The target is a DUF86 domain-containing protein from Caulobacter.

Target sequence: MSKTSRDAAARLGDIEKAIQRIRLYPAGLDADGLEASFMAFDAVLMNIQVIGESVSKLPDSLKAVVDPAPPWTQIVAVRNLVSHGYPDVDPDVIWTIVTTRLEDLEVAVDQMSRALATR

Starting minibinder sequence: DALEILLLFLNYLGQGGKKEEIKEAIEKGASDEEIEKLVREATDDEEIIEGFMEILKEYREEKKKKKSQ

The predicted pose of the binder on its target:
Amino acid sequence: MSKTSRDAAARLGDIEKAIQRIRLYPAGLDADGLEASFMAFDAVLMNIQVIGESVSKLPDSLKAVVDPAPPWTQIVAVRNLVSHGYPDVDPDVIWTIVTTRLEDLEVAVDQMSRALATR
Amino acid sequence: DALEILLLFLNYLGQGGKKEEIKEAIEKGASDEEIEKLVREATDDEEIIEGFMEILKEYREEKKKKKSQ
Repeated sequence: MSKTSRDAAARLGDIEKAIQRIRLYPAGLDADGLEASFMAFDAVLMNIQVIGESVSKLPDSLKAVVDPAPPWTQIVAVRNLVSHGYPDVDPDVIWTIVTTRLEDLEVAVDQMSRALATR
Repeated sequence: DALEILLLFLNYLGQGGKKEEIKEAIEKGASDEEIEKLVREATDDEEIIEGFMEILKEYREEKKKKKSQ
């Protein structure tokens, strides 16, 4: 129980860091930023994979406290899509997912962190 | 939205050679069972199959809401 709670807290920390890193690389770099765009996109893909792996290792009982629940199965599956589909992953779809879904995940992480802290 | 995530799955499934067949089945309103058979022909990854069927359900529900409004 105590070790499981420490492991979950570490996973949540990893998710939080990954979200912060994804927000550092905004969509819409122009043609003059092309080289930085490639680096930003690769960094986003790496951090999406960190998120998916960390979510897959969170206890189901902790994910159950989140309301409204994000689509946990889809979050985990996107990691597999990215790892198996690179370099064919469509950048526009990834940026759309990032810009429309990260806030819900961040709220979910906060809810889980609060649940762990109320011991 | 559901469409963007569905496209990500379809692009992945295209590596198995089934993208257009699955896309056409969705457009024709094929059953979930028929579409799942096509997806399983493209991949053995159970997480991708399950995720695809979930996003397909969301997509179809979103389309029904738009048409009924």

Every structure and every effect on binding described here was predicted by computation, and none was measured.

The first step put leucine in place of Phe9, in the binder's first helix, and was predicted to leave binding about the same. The starting design could not be placed on the target with any confidence, so there were no old contacts to compare. The new leucine lay against target Leu81, but the starting sequence remained the template.

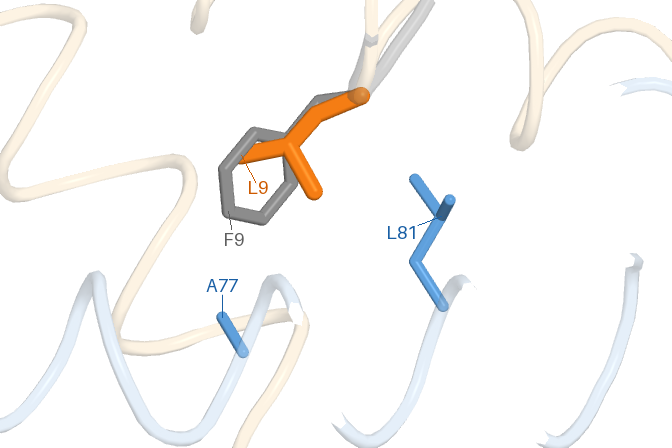
Leucine in place of binder Phe9 near target Ala77 and Leu81, with the old side chain gray, the new one orange and the target's residues blue. Throughout, dashed lines are the polar contacts of just the one model drawn; the text goes by what most predictions agree on, which may be fewer bonds.

Threonine in place of Ile55, in the binder's fourth helix, brought a large predicted gain. Where the template had no reliable placement, Thr55 now formed a hydrogen bond to target Gln74. Threonine is branched like isoleucine but smaller, and its hydroxyl can pair with a glutamine amide, which may have helped the helix settle here. This design became the template.

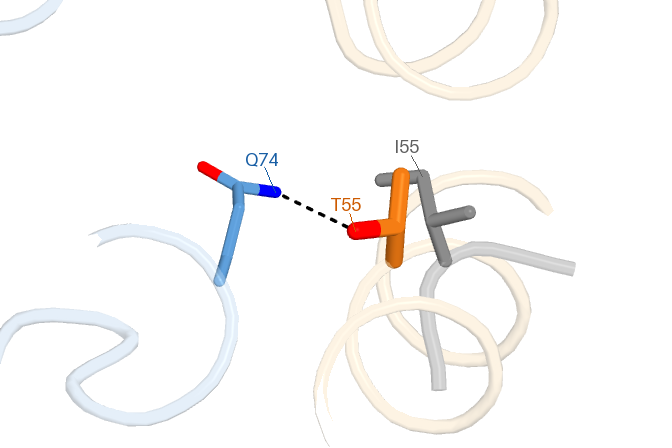
Threonine in place of binder Ile55, with target Gln74.

Asparagine in place of Asp1, at the binder's N-terminus, made no real difference to predicted binding. Each side chain only grazed target Thr96, Thr100 and Arg101. The aspartate's negative charge apparently contributed little, despite the nearby arginine, and the template was unchanged.

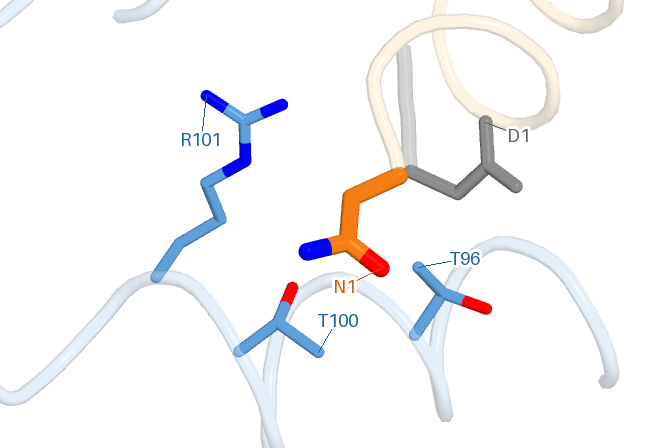
Asparagine in place of binder Asp1, with target Thr96, Thr100 and Arg101.

With aspartate in place of Glu54, in the fourth helix, predicted binding again stayed level. The glutamate had rested against target Pro71 and made hydrogen bonds to Thr73 and to the backbone of Thr73 and Gln74. The shorter aspartate kept only a hydrogen bond to Thr73, which suggested that the longer reach was dispensable. The template kept Glu54.

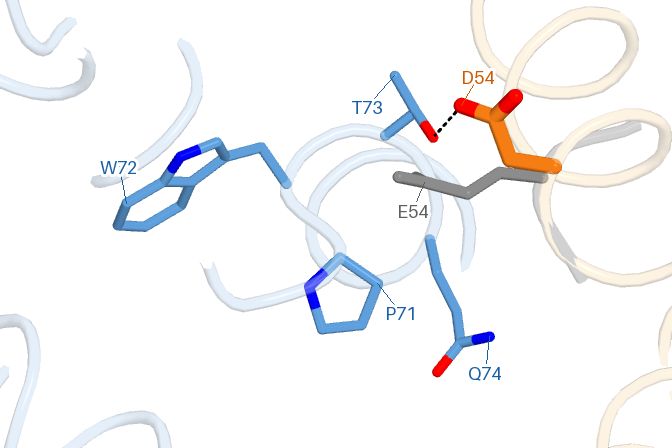
Aspartate in place of binder Glu54, with target Pro71, Trp72, Thr73 and Gln74.

Tryptophan in place of Ala2, at the start of the first helix, was predicted to weaken binding. The alanine had only brushed target Arg101, whereas the indole pressed against Pro71, Gln74 and Arg101. Meanwhile binder Ile5 lost Gln74, and Glu54 lost Pro71 and its hydrogen bond to the Thr73 backbone. The bulky ring seemed to win its contacts at its neighbors' expense, and it was dropped.

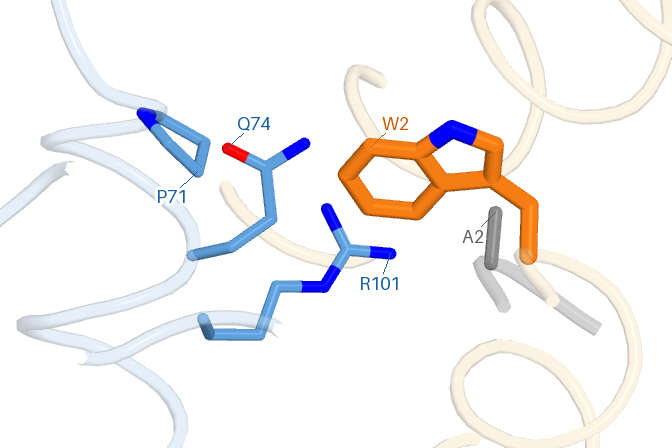
Tryptophan in place of binder Ala2, with target Pro71, Gln74 and Arg101.

The next step combined tyrosine in place of Ala2, phenylalanine in place of Ile5 and isoleucine in place of Leu8, and the design was predicted to bind worse. Tyr2 made only glancing contact with target Pro71 and Gln74. Phe5 kept Gln74 and Arg101 but traded Ile97 for Pro71 and Val78, while Ile8 kept Val93 and gave up Leu81.

Elsewhere, binder Asp45 gained contact with target Asn80 and His84, but Glu54 lost Pro71 and its hydrogen bonds to the target backbone. Either crowding by the rings or poorer hydrophobic packing could have been responsible. No single mutation could be blamed, and none was kept.

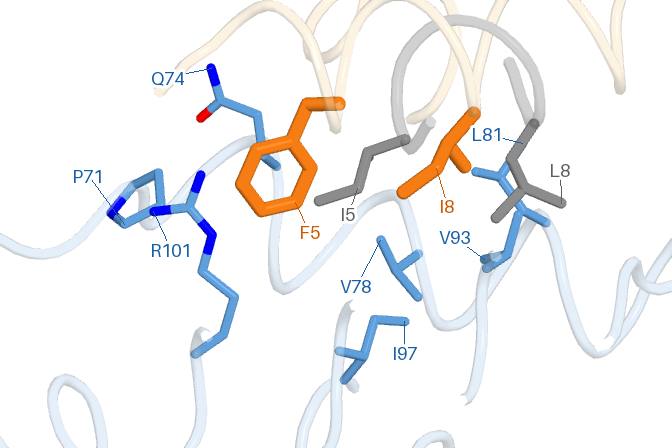
Phenylalanine in place of binder Ile5 and isoleucine in place of Leu8, with target Pro71, Gln74, Val78, Leu81, Val93, Ile97 and Arg101.

Alanine in place of Phe9 was predicted to strengthen binding. The ring had lain against target Ala77 and Leu81, and the methyl group touched only Leu81. However, binder Ile5 gained Val78, Asp45 gained Asn80, and Asn11 formed a hydrogen bond to the backbone of target Asp88, although Glu54 lost its hold on Pro71 and Thr73. Removing bulk probably let the first helix seat better against the target. Ala9 joined the template.

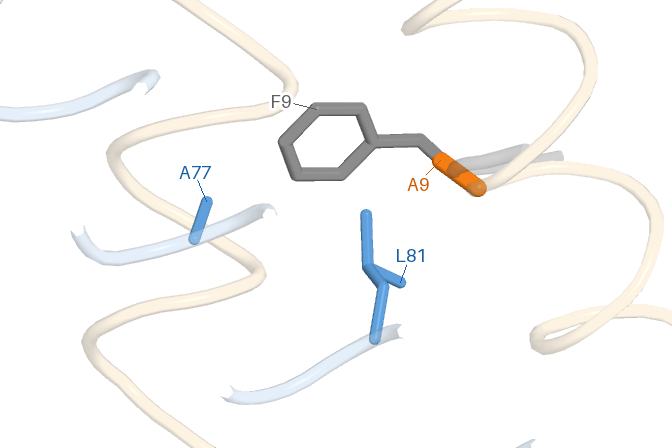
Alanine in place of binder Phe9, with target Ala77 and Leu81.

Serine in place of Asp1, alanine in place of Gly16 and aspartate in place of Glu54 together gave a predicted gain. Asp1 had merely skimmed target Thr100 and Arg101, whereas Ser1 bonded to Arg101 through a backbone hydrogen bond. Asp54 restored a hydrogen bond to Thr73, which Glu54 by now scarcely reached.

Position 16 had no consistent target contact before or after, though alanine generally stabilizes a helix better than glycine. Asp54 alone had been neutral on an earlier template, so the credit could not be assigned. All three mutations were carried forward.

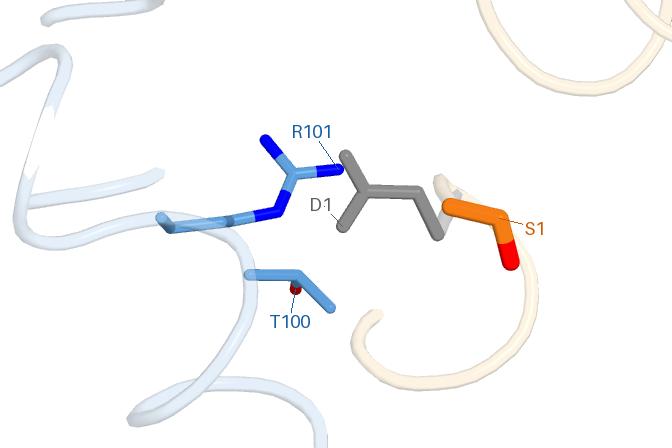
Serine in place of binder Asp1, with target Thr100 and Arg101.

Phenylalanine in place of Leu8, in the first helix, led to a predicted loss. The leucine had nestled among target Val78, Leu81 and Val93. The ring kept Leu81 and Val93 and reached Val82 and Val89, but let go of Val78. Since both side chains are hydrophobic, shape was the likelier cause, with flexible leucine fitting this patch better than a flat ring. Leu8 stayed.

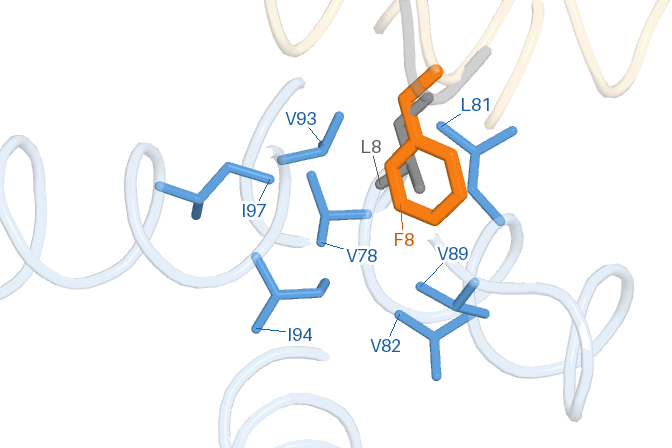
Phenylalanine in place of binder Leu8, with target Val78, Leu81, Val82, Val89, Val93, Ile94 and Ile97.

With proline in place of Glu4, the design was predicted to bind better. The glutamate had leaned on target Thr96, and the proline covered Ile97 as well. Proline is often tolerated in the first turn of a helix, and its nonpolar ring plausibly suited this surface better than a charged group. The gain came even though binder Ile5 lost Arg101 and Thr55 lost its hydrogen bond to Gln74, so that bond was apparently not essential. Pro4 entered the template.

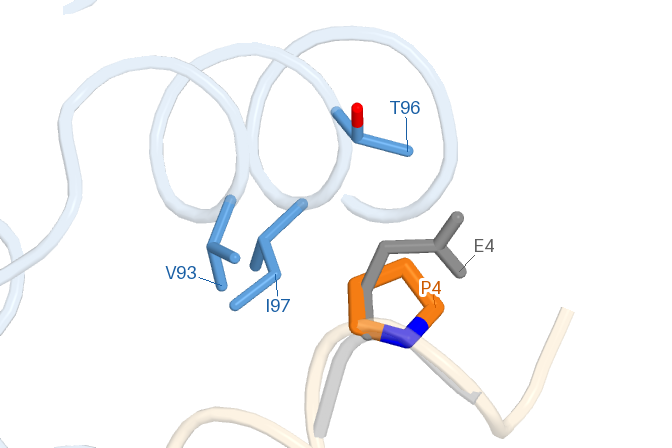
Proline in place of binder Glu4, with target Val93, Thr96 and Ile97.

Glutamate in place of Asn11 had no appreciable effect on predicted binding. By this stage Asn11 no longer held any lasting contact with the target, and the glutamate found none either. Binder Asp45 lost its hydrogen bond to target His84 without evident cost. The template kept its asparagine.

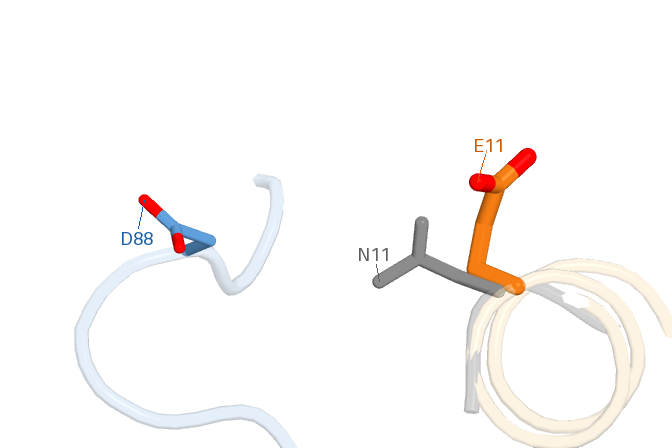
Glutamate in place of binder Asn11, with target Asp88.

Aspartate in place of Glu47, early in the fourth helix, was likewise predicted to be neutral. Both residues sat against target Val76 and formed a hydrogen bond to Asn80. A carboxylate could apparently serve here at either length, and Glu47 was retained.

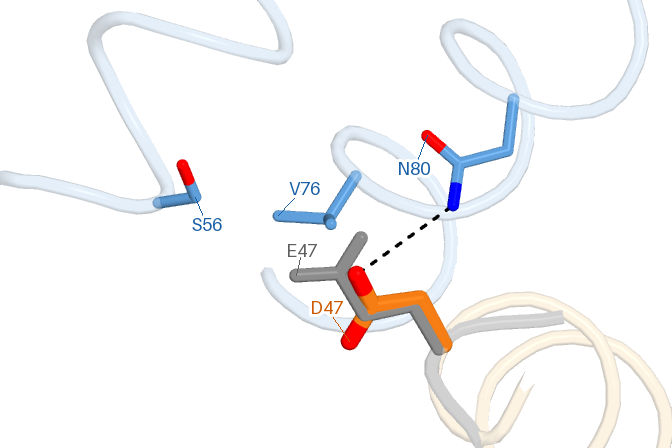
Aspartate in place of binder Glu47, with target Ser56, Val76 and Asn80.

Tyrosine in place of Ala2, aspartate in place of Glu50 and glutamine in place of Glu58 together produced a large predicted loss. Gln58 kept the glutamate's hydrogen bond to target Gln74 but, having no charge, could not keep its salt bridge with Arg101. The shorter Asp50 hardly reached Thr73, against which Glu50 had packed.

Tyr2 lay against target Gln74, where the alanine had only been close to Arg101, and binder Ser1 lost its hydrogen bond to Arg101 while Pro4 lost Ile97. The weakened hold on Arg101 from both helices was a plausible cause, although the step isolated no mutation. All three were discarded.

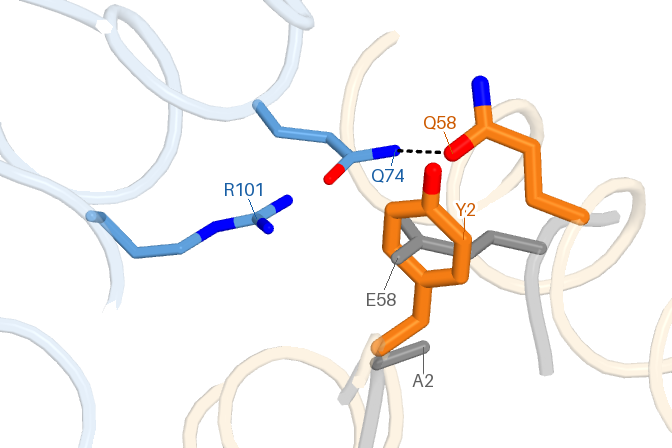
Glutamine in place of binder Glu58 and tyrosine in place of Ala2, with target Gln74 and Arg101.

Leucine in place of Tyr12, in the first helix, was predicted to weaken binding. Both side chains contacted target Leu81 and His84, so the identity of their partners did not explain the result. Binder Asp45 went from hydrogen bonding with His84 to simply touching it, but that bond had been lost harmlessly alongside Glu11. Perhaps the broad aromatic ring covered the histidine better. Tyr12 stayed.

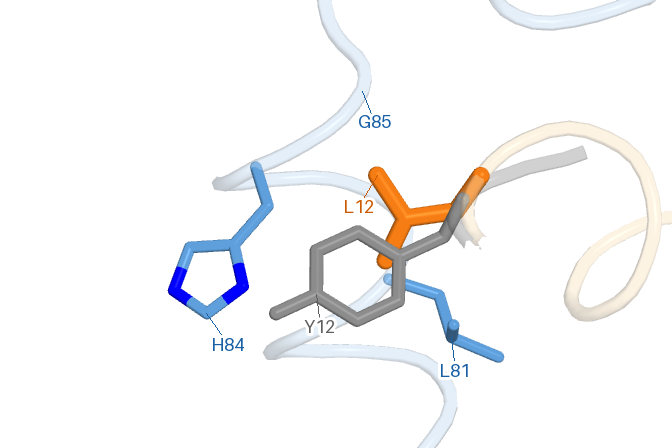
Leucine in place of binder Tyr12, with target Leu81, His84 and Gly85.

A step with isoleucine in place of Gln15, phenylalanine in place of Glu47 and aspartate in place of Glu50 was predicted to bind worse. Gln15 had made a hydrogen bond to the backbone of target His84, whereas Ile15 only brushed Gly85. Phe47 rested on Val76 and Asn80 but could not hydrogen bond to the asparagine, and Asp50 again drew back from Thr73. Binder Leu8 gained contact with Val78, but this probably could not offset the lost polar pairings. The individual effects were inseparable, and the template stood.

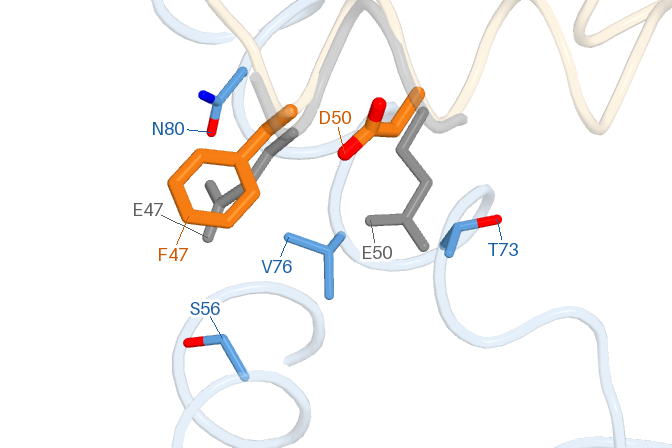
Phenylalanine in place of binder Glu47 and aspartate in place of Glu50, with target Ser56, Thr73, Val76 and Asn80.

Leucine in place of Ala9 gave a predicted loss. The alanine had sat snugly against target Leu81, while the larger leucine made only faint contact with Ala77 and Leu81. Binder Leu8 gained Val78 and Thr55 recovered its hydrogen bond to Gln74, but Pro4 lost Ile97 and Ile5 lost Val78, suggesting that the first helix had shifted. This fitted the earlier steps, in which leucine had been no better than phenylalanine and alanine had improved on the ring. Ala9 was kept.

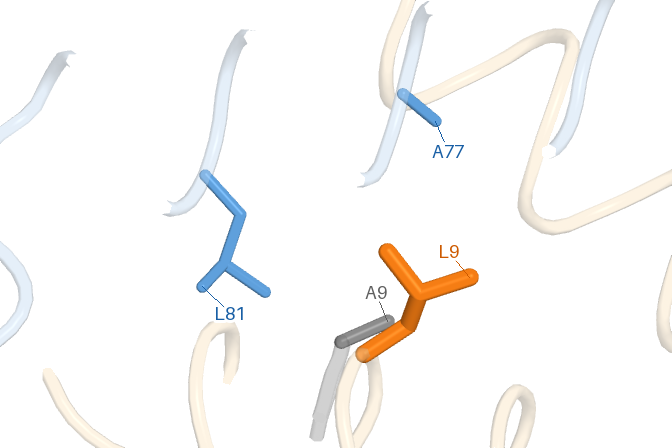
Leucine in place of binder Ala9, with target Ala77 and Leu81.

The best design overall was therefore the template carrying Ser1, Pro4, Ala9, Ala16, Asp54 and Thr55. It had a confidently modelled interface and was predicted to bind far better than the starting design.

Final sequence: SALPILLLALNYLGQAGKKEEIKEAIEKGASDEEIEKLVREATDDEEIIEGFMDTLKEYREEKKKKKSQ

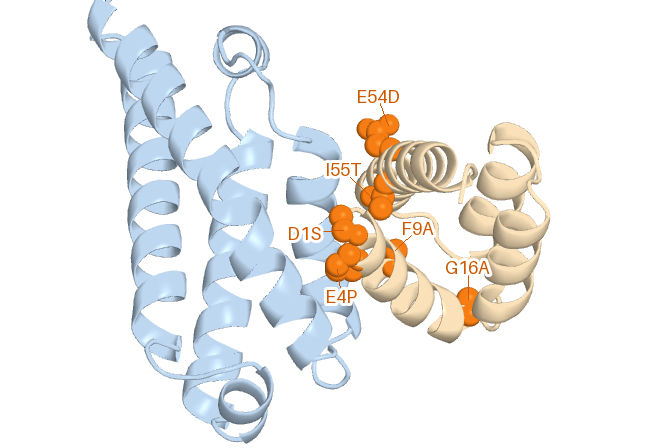
The whole final complex, with the target pale blue, the binder pale orange and the side chains that differ from the start as orange spheres.

For this target, the predictions favored a first helix with closely fitted nonpolar side chains: proline at position 4 against target Thr96 and Ile97, isoleucine at 5 against Gln74, Val78 and Ile97, and leucine at 8 and a small alanine at 9 against Leu81. Tyrosine was preferred to leucine at 12, over Leu81 and His84. At the ends of this stretch, binder Ser1 hydrogen bonded to Arg101 and Gln15 to the His84 backbone.

The other side of the modelled interface was mostly polar. Binder Asp45 paired with target Asn80 and His84, either acidic residue at 47 paired with Asn80, and Ile48 lay against Asn80 and Leu81. Glu50 and Asp54 met Thr73, a small threonine at 55 suited Gln74, and Glu58 linked Gln74 with Arg101. Of these, positions 45 and 48 were never varied.

The predictions disfavored large rings at positions 2 and 8 and bulk at 9, even where the bigger side chain touched more of the target. Less certainly, because these mutations came only in groups, they argued against shortening Glu50, removing the charge at 58, or putting hydrophobic residues at 15 and 47.